Side-chain recognition between an antibody Fv and NIF3

Target, NGG1p interacting factor NIF3 (possibly a single domain of it): MGKLVKIVVFVPKTHTDVVRQAMGDAGAGKIGNYSHCSFSIDGFGRYKPTESAKLFIGEVGKFEEVAEERVEYVCDRDKAKMVIAAIKKVHPYEEVAFDIYPLLSEEEL

Starting Fv: VH: QVQLVQSGAEVKKPGASVKVSCKASGYTFTDYFMNWVRQAPGQGLEWMGEIHLEFGLTYYDEKFQGRVTMTRDTSISTAYMELSRLRSDDTAVYYCARDGIKKNGDEEYWGQGTTVTVSS VL: DIQMTQSPSFLSASVGDRVTITCRASQSIYKGLAWYQQKPEKAPKRLIYKASYLASGVPSRFSGSGSGTEFTLTISSLQPEDFATYYCQQDYNYPYTFGQGTKLEIK

The predicted pose of the binder on its target:
């Protein structure tokens, strides 16, 4: 396993700036002499809230389509839990959609 | 059941430091952020910052940056706020609050407050 | 920083009255707003989160509404225990600023 991971989070447009900032502030996106290095793509999140959901957007039992960004950061593996905690703090959703991908380093090739 | 108990009142001179403690009981300490909020006599509430109790991640209001340090000791379920280079306008009641910003409506708990008086 | 401005700063009312307090944000905070009640020499207590959701144990006479930059807290029928100071706080972006407060006194 390399020392880096990619953290991907899906964020409604209302909160993309605050989530992106919080991830960088927690240590994601350090590349050389640069900090807060991220990438994002516009898209749509789709889901159907169940009876127990406490909602930021949408209605229980109805399919929702929400404009979102897929926000990506490369991050030291040992910082990942801290970055995830920062995401959860500022993200508007009760359950946050994020993925963590292990990365190979060039030295491992 | 859930309690946050803060350290006692402090009287300090300008230029000194104060360290306020906030001891937690009745829940799993490390799953939360601890917020610090102060209130000067006759004034409103002022958010100072917060710390993630497991990871130590901190966020401070910039007006306190360089003077405030928030820490925790998970072995004794205690959070700390230290304010240095005290001025007379730092006289206030200082509160700790568990997850005062939690968006899902879980119960929010506050300490009883710690009075810090800064006078010459 | 996002500045939160409450109005009125002071309000005098009688038991049974309907009371409305407003809070304005200097920029959109969407629904990232909480309302607090504070009685003299006591810690604050959260009443409302996400602009309109009632916190656990809070009486149903309290309600919150609004989004974006304009928010209201309403007490539908004022009770003797409701005389306190009320604060809004935004939790959209750091730092999580409070309004200046509204003191509600018995007429």
């Amino acid at each position: 396993m390399g020392k880096l991971v990619k953290i991907v989070v899906f964020v409604p447009k209302t909160h993309t700036d605050v989530v992106r900032q919080a991830m960088g502030d927690a240590g994601a996106g350090k590349i050389g002499n640069y900090s807060h290095c991220s990438f994002s793509i516009d898209g749509f999140g789709r889901y159907k809230p169940t009876e127990s959901a406490k909602l930021f957007i949408g209605e229980v039992g109805k399919f929702e389509e929400v404009a979102e960004e897929r926000v990506e950061y490369v991050c030291d593996r040992d910082k990942a839990k801290m970055v995830i905690a920062a995401i959860k703090k500022v993200h508007p959703y009760e359950e946050v959609a994020f993925d963590i991908y292990p990365l190979l380093s060039e030295e491992e090739l | 059941q859930v309690q946050l108990v803060q350290s006692g009142a402090e009287v300090k001179k300008p230029g000194a430091s104060v360290k306020v403690s906030c001891k937690a009981s009745g829940y799993t300490f490390t799953d939360y952020f601890m917020n610090w909020v102060r209130q000067a006599p006759g004034q409103g509430l002022e958010w100072m910052g917060e710390i993630h109790l497991e990871f130590g991640l901190t966020y401070y209001d910039e007006k306190f940056q360089g003077r405030v340090t928030m820490t925790r000791d998970t072995s004794i379920s205690t959070a700390y706020m230290e304010l240095s280079r005290l001025r007379s306008d730092d006289t206030a009641v200082y509160y700790c609050a568990r997850d005062g910003i939690k968006k899902n409506g879980d119960e929010e708990y506050w300490g009883q407050g710690t009075t810090v008086t800064v006078s010459s | 920083d996002i500045q939160m401005t409450q109005s009125p700063s002071f309000l005098s009312a009688s038991v049974g009255d309907r009371v409305t307090i407003t809070c304005r944000a200097s920029q959109s905070i969407y629904k990232g707003l909480a309302w607090y009640q504070q009685k003299p020499e006591k810690a604050p207590k959260r009443l409302i989160y996400k602009a309109s959701y009632l916190a656990s144990g809070v009486p149903s006479r309290f309600s919150g509404s609004g989004s974006g930059t304009e928010f209201t807290l309403t007490i539908s029928s004022l009770q003797p225990e409701d005389f306190a100071t009320y604060y809004c706080q935004q939790d959209y972006n750091y730092p999580y600023t409070f309004g200046q407060g509204t003191k509600l006194e018995i007429k």

The site combines a helical surface, including Met82, Ala85 and Lys89, with loops around Thr14 and Lys54. Antibody residues are labelled HC (heavy chain) or LC (light chain), and unlabelled residues belong to the target. Numbering runs sequentially along each chain rather than by an antibody scheme. All structures and binding effects here are computed, not measured. Each mutant is made from, and compared with, the best design so far, called the template.

1. LC Y49R is predicted to bind more weakly. The original framework tyrosine hydrogen-bonds to Lys54, and arginine would put a positive charge beside that lysine. Repulsion is plausible, although the mutant cannot be placed reliably on the target.

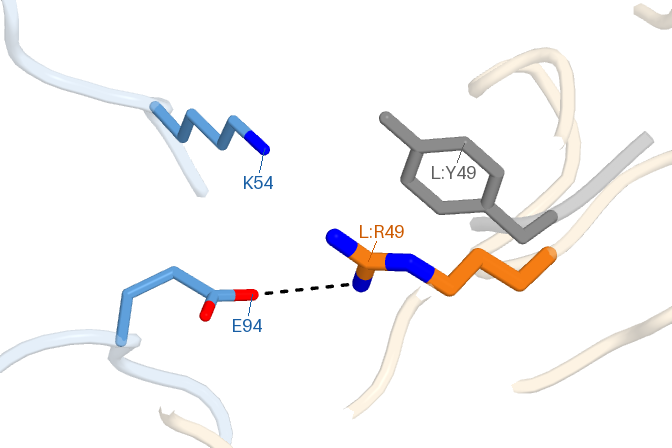
LC Y49R near Lys54 and Glu94, with the old side chain gray, the new one orange and target residues blue. Each close-up shows one of several predicted models, with close polar atoms joined by dashes; the description keeps to bonds found in a majority of the models.

2. HC N104S + LC Y30A + LC Y92S + LC N93T is predicted to bind far more weakly. In the template, LC Tyr30 rests on Thr14, LC Tyr92 hydrogen-bonds to the Thr14 backbone and covers His15 and Val18, and LC Asn93 also meets Val18. HC Asn104 only grazes Lys54. Smaller side chains probably strip away much of this contact, but the new arrangement is uncertain.

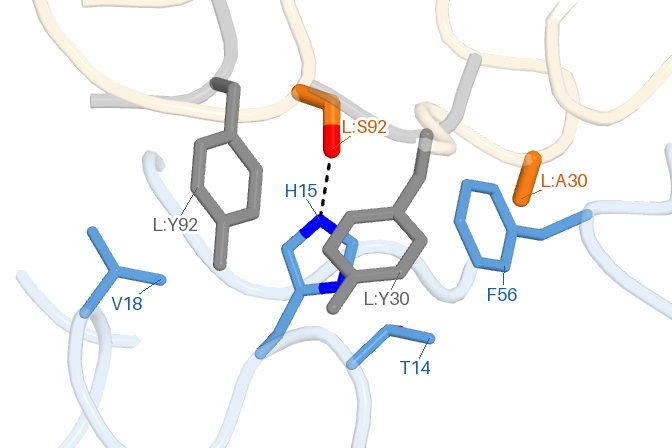
LC Y92S + LC Y30A with Thr14, His15, Val18 and Phe56.

3. With HC F55E + HC L57F, predicted binding is much weaker. Both positions lie in CDR-H2, where HC Phe55 lies against Lys81, Met82 and Ala85, and HC Leu57 against Ala26, Met82 and Ala86. No dependable pose emerges, but this largely nonpolar patch may reject a buried carboxylate, a bulkier neighbour, or both.

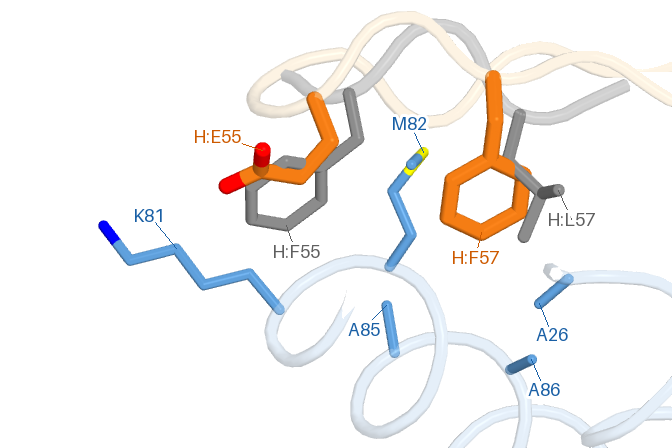
HC F55E + HC L57F with Ala26, Lys81, Met82, Ala85 and Ala86.

4. LC K31A is predicted to bind about as tightly as the template. The CDR-L1 lysine has no lasting partner, whereas alanine meets Phe56, and HC Lys103 gains contact with Pro92. These additions apparently count for little, and the edit is not kept.

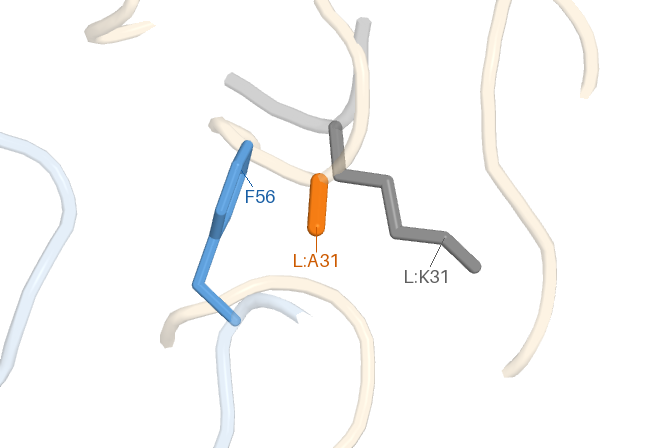
LC K31A beside Phe56.

5. HC F33W + HC K102N is predicted to bind more tightly and becomes the template. In CDR-H1, tryptophan lies against Lys89 as phenylalanine does, offering a broader ring. In CDR-H3, asparagine brushes Lys88 and Glu94, replacing a lysine with no steady contact. Elsewhere, HC Lys103 gains a hydrogen bond to the Lys89 backbone, HC Asn104 meets Glu94, and LC Lys31 meets Phe56. Better cover of Lys89 or less positive charge nearby could each be responsible.

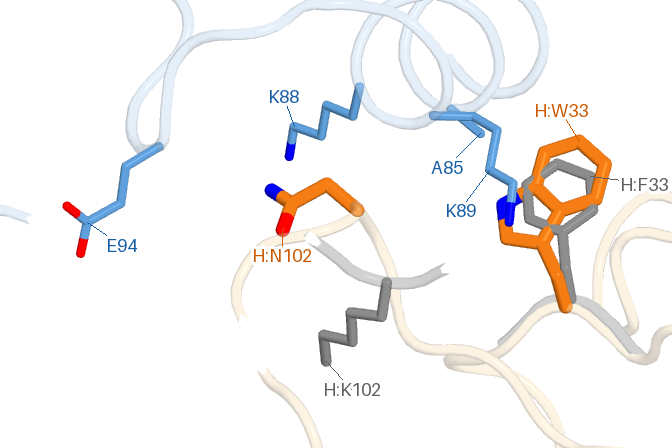
HC F33W + HC K102N with Ala85, Lys88, Lys89 and Glu94, the old binder superposed on the new pose.

6. Much weaker binding is predicted for HC I101D + LC Y30N + LC K50Y + LC Y92Q. Polar groups replace HC Ile101 against Lys88, LC Tyr30 against Thr14 and Phe56, and LC Tyr92 against His15 and Val18. A ring also replaces LC Lys50, which skims Lys54, Leu55, Phe56 and Pro92. Lost packing is a reasonable inference, but the pose is unresolved and no single edit can be blamed.

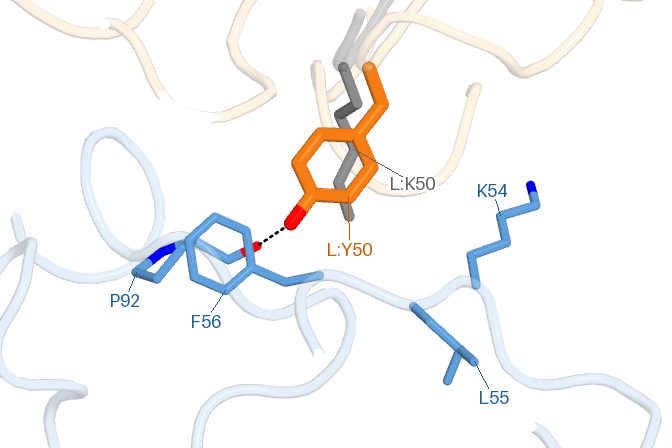
LC K50Y with Lys54, Leu55, Phe56 and Pro92.

7. HC Y59R + HC D99I + LC Y30G + LC Y49F is predicted to bind far more weakly. The edits remove the HC Tyr59 ring from Asp25, the HC Asp99 carboxylate that pairs with Lys89, the LC Tyr30 ring from Thr14 and Phe56, and the hydroxyl through which LC Tyr49 can bond to Lys54. The mutant has no trustworthy pose, and any of these losses could contribute.

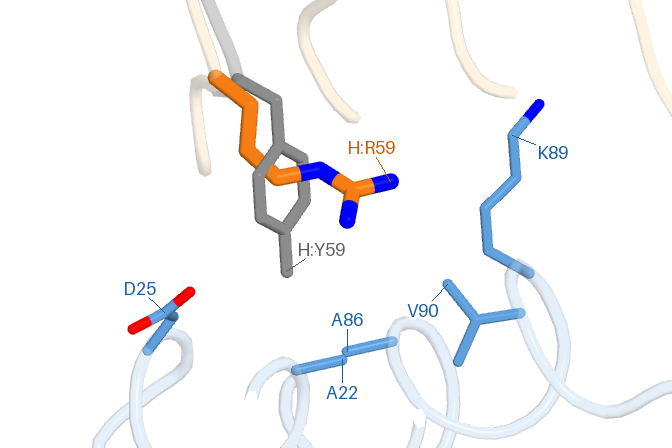
HC Y59R with Ala22, Asp25, Ala86, Lys89 and Val90, the mutant superposed on the template's pose.

8. The mutant HC D99E + LC Y94T is predicted to bind more weakly. Glutamate preserves the salt bridge to Lys89, but HC Lys103 loses its bond to that residue's backbone. In CDR-L3, threonine gives up the tyrosine's faint contact with Lys89 and Val90. The longer acid may disturb CDR-H3, although its effect cannot be separated from the loss of the ring.

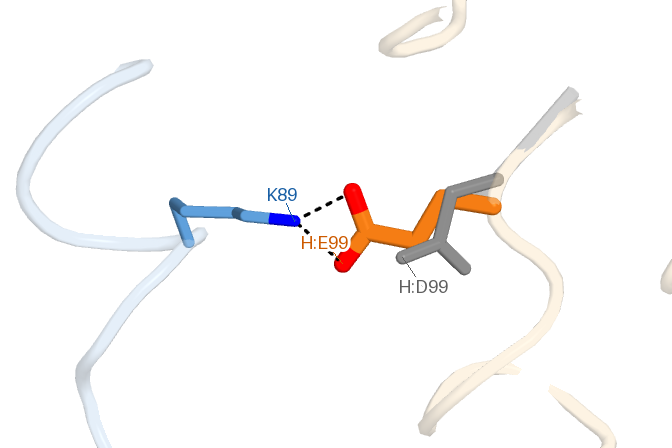
HC D99E beside Lys89.

9. LC Y92F + LC Y96F leaves predicted binding essentially unchanged, and the template stands. LC Phe92 still covers His15 and Val18 but forfeits the bond to Thr14. LC Phe96 settles against Lys89, which the tyrosine only grazes, while HC Lys103 loses its bond to the Lys89 backbone. The ring at LC 92 seems to matter more than its hydroxyl, unless gains and losses simply cancel.

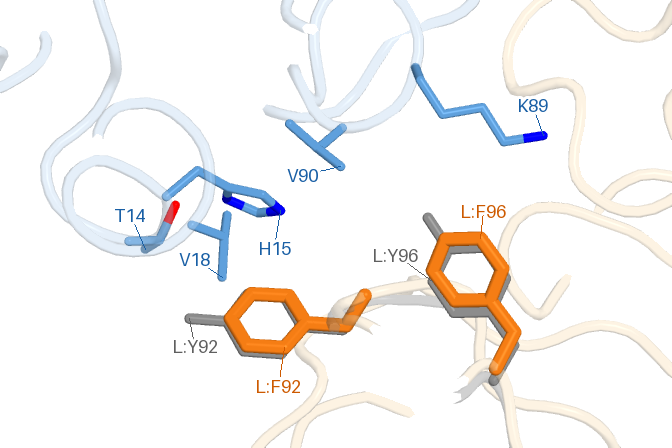
LC Y92F + LC Y96F with Thr14, His15, Val18, Lys89 and Val90.

10. Tighter binding is predicted for HC I101P, which is carried forward. Isoleucine packs against Lys88, whereas proline makes only glancing contact with Ala85, Lys88 and Lys89. These contacts do not explain the gain. Proline restricts backbone rotation and may hold CDR-H3 in a shape suited to the helix.

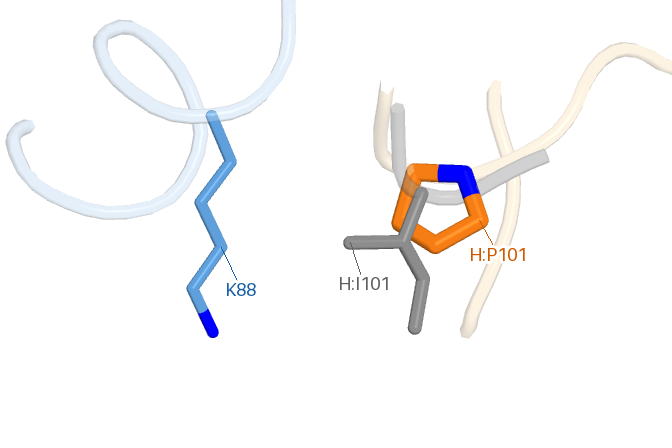
HC I101P beside Lys88.

11. HC W33F + HC N104L is predicted to bind much more weakly. The smaller ring still meets Lys89. Leucine stays against Glu94 but cannot reproduce the asparagine's hydrogen bond to its backbone, and HC Lys103 loses its bond to the Lys89 backbone. The result suggests a preference for tryptophan at HC 33, a polar side chain at HC 104, or both.

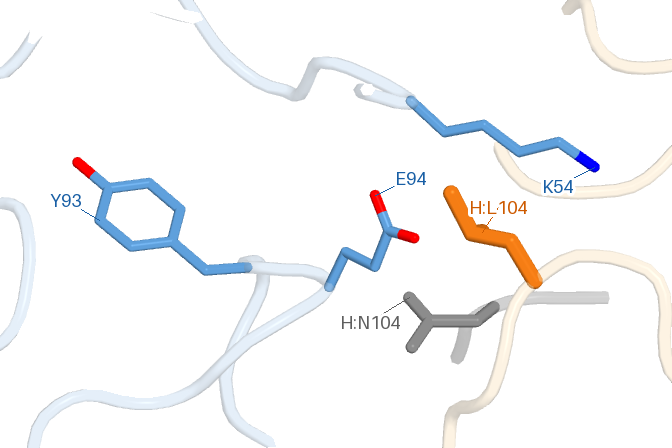
HC N104L with Lys54, Tyr93 and Glu94.

12. HC G105Q + HC E108F + LC K31G + LC Y94R is predicted to bind more tightly, and all four edits enter the template. Their own contacts are slight. HC Gln105 brushes Lys54, HC 108 has no steady partner before or after, LC Gly31 gives up a faint touch on Phe56, and LC Arg94 skims Ala22 as well as the Lys89 and Val90 reached by tyrosine. Elsewhere, the backbones of HC Gly100 and HC Asn104 gain hydrogen bonds to Lys89 and Lys54 respectively, and HC Tyr59 settles on Asp25. In exchange, HC Asn102 leaves Lys88, and bonds from HC Asn104 to the Glu94 backbone and LC Tyr53 to the Leu55 backbone disappear. The benefit may be indirect, arising from a repositioned CDR-H3.

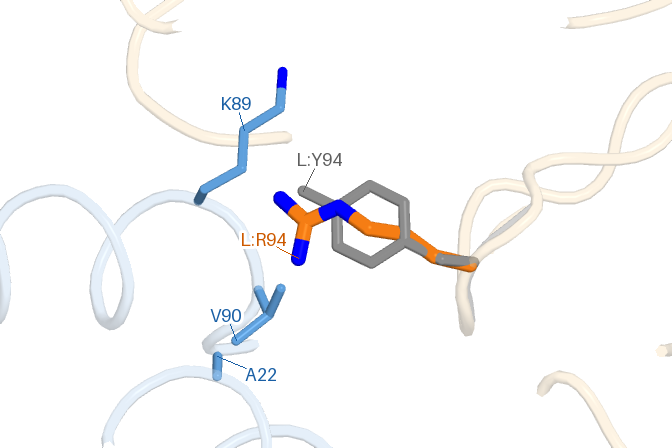
LC Y94R with Ala22, Lys89 and Val90.

13. For HC Y59L, predicted binding stays about the same, and the edit is not adopted. Leucine lies against Asp25 as tyrosine does, suggesting that this CDR-H2 position needs no ring. The salt bridge from HC Glu50 to Lys89 disappears without evident cost.

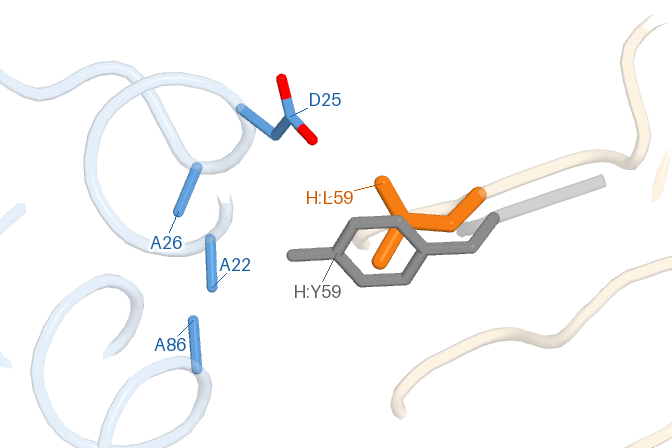
HC Y59L with Ala22, Asp25, Ala26 and Ala86.

14. HC P101Y + HC K103E + HC N104I + LC Y96M is predicted to bind far more weakly. The template's HC Gly100, HC Pro101 and HC Lys103 all hydrogen-bond to Lys89, and those bonds vanish, with HC Tyr101 merely brushing Lys88. HC Glu103 approaches Glu94 and Glu95, where repulsion is likely. HC Ile104 loses the asparagine's hold on Lys54, Tyr93 and Glu94, while LC 96 remains marginal. LC Tyr53 regains its bond to Leu55, apparently too little to offset the disruption of CDR-H3.

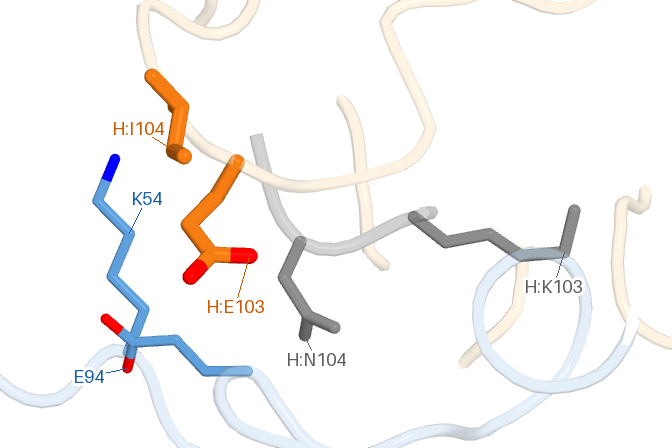
HC K103E + HC N104I with Lys54 and Glu94, the old binder superposed on the new pose.

15. With HC F55I + LC Y96L, the Fv is predicted to bind much more weakly. Isoleucine keeps the phenylalanine's contacts with Lys81 and Met82 but misses Ala85, and leucine loses the tyrosine's light touch on Val90. HC Glu50 also parts from Lys89, HC Tyr59 from Asp25, and HC Asn104 from Lys54. One or both rings may help seat the whole interface.

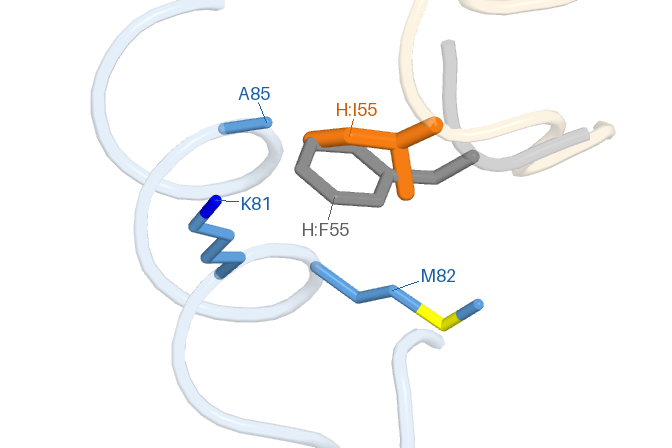
HC F55I with Lys81, Met82 and Ala85.

The best design is mutant 12, which carries HC F33W + HC I101P + HC K102N + HC G105Q + HC E108F + LC K31G + LC Y94R. It is predicted to bind far more tightly than the starting Fv, with a confidently modelled interface.

Final Fv: VH: QVQLVQSGAEVKKPGASVKVSCKASGYTFTDYWMNWVRQAPGQGLEWMGEIHLEFGLTYYDEKFQGRVTMTRDTSISTAYMELSRLRSDDTAVYYCARDGPNKNQDEFYWGQGTTVTVSS VL: DIQMTQSPSFLSASVGDRVTITCRASQSIYGGLAWYQQKPEKAPKRLIYKASYLASGVPSRFSGSGSGTEFTLTISSLQPEDFATYYCQQDYNRPYTFGQGTKLEIK

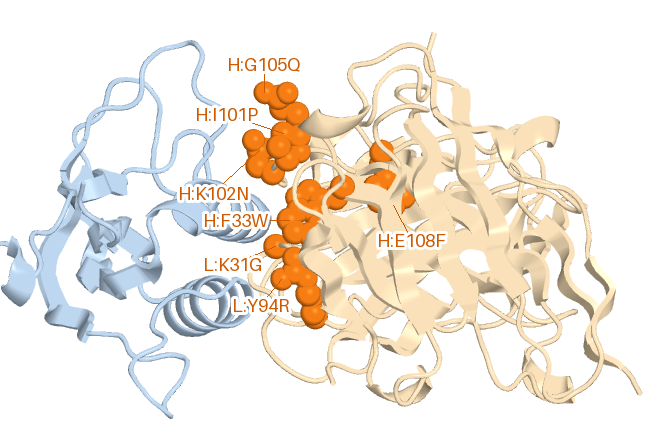
The final complex, with the target pale blue, the binder pale orange and side chains that differ from the start as orange spheres.

The predictions favor a binder that surrounds Lys89, with tryptophan at HC 33, aspartate at HC 99 and a CDR-H3 backbone positioned for hydrogen bonding, possibly helped by proline at HC 101. HC Glu50 also pairs with Lys89, though that bridge seems dispensable. The patch around Met82 suits phenylalanine at HC 55 and leucine at HC 57. The Lys54 and Glu94 loops suit polar partners, namely LC Tyr49 and HC Asn104, while Thr14, His15 and Val18 suit aromatic rings at LC 30 and LC 92. HC 59 and LC 31 allow some variation.

The clearest single edit to avoid is arginine at LC 49, beside Lys54. On the evidence of combined edits, the predictions also disfavor acids at HC 55 and HC 103, aliphatic side chains at HC 104, and the removal of rings from HC 55, LC 30, LC 92 and LC 96.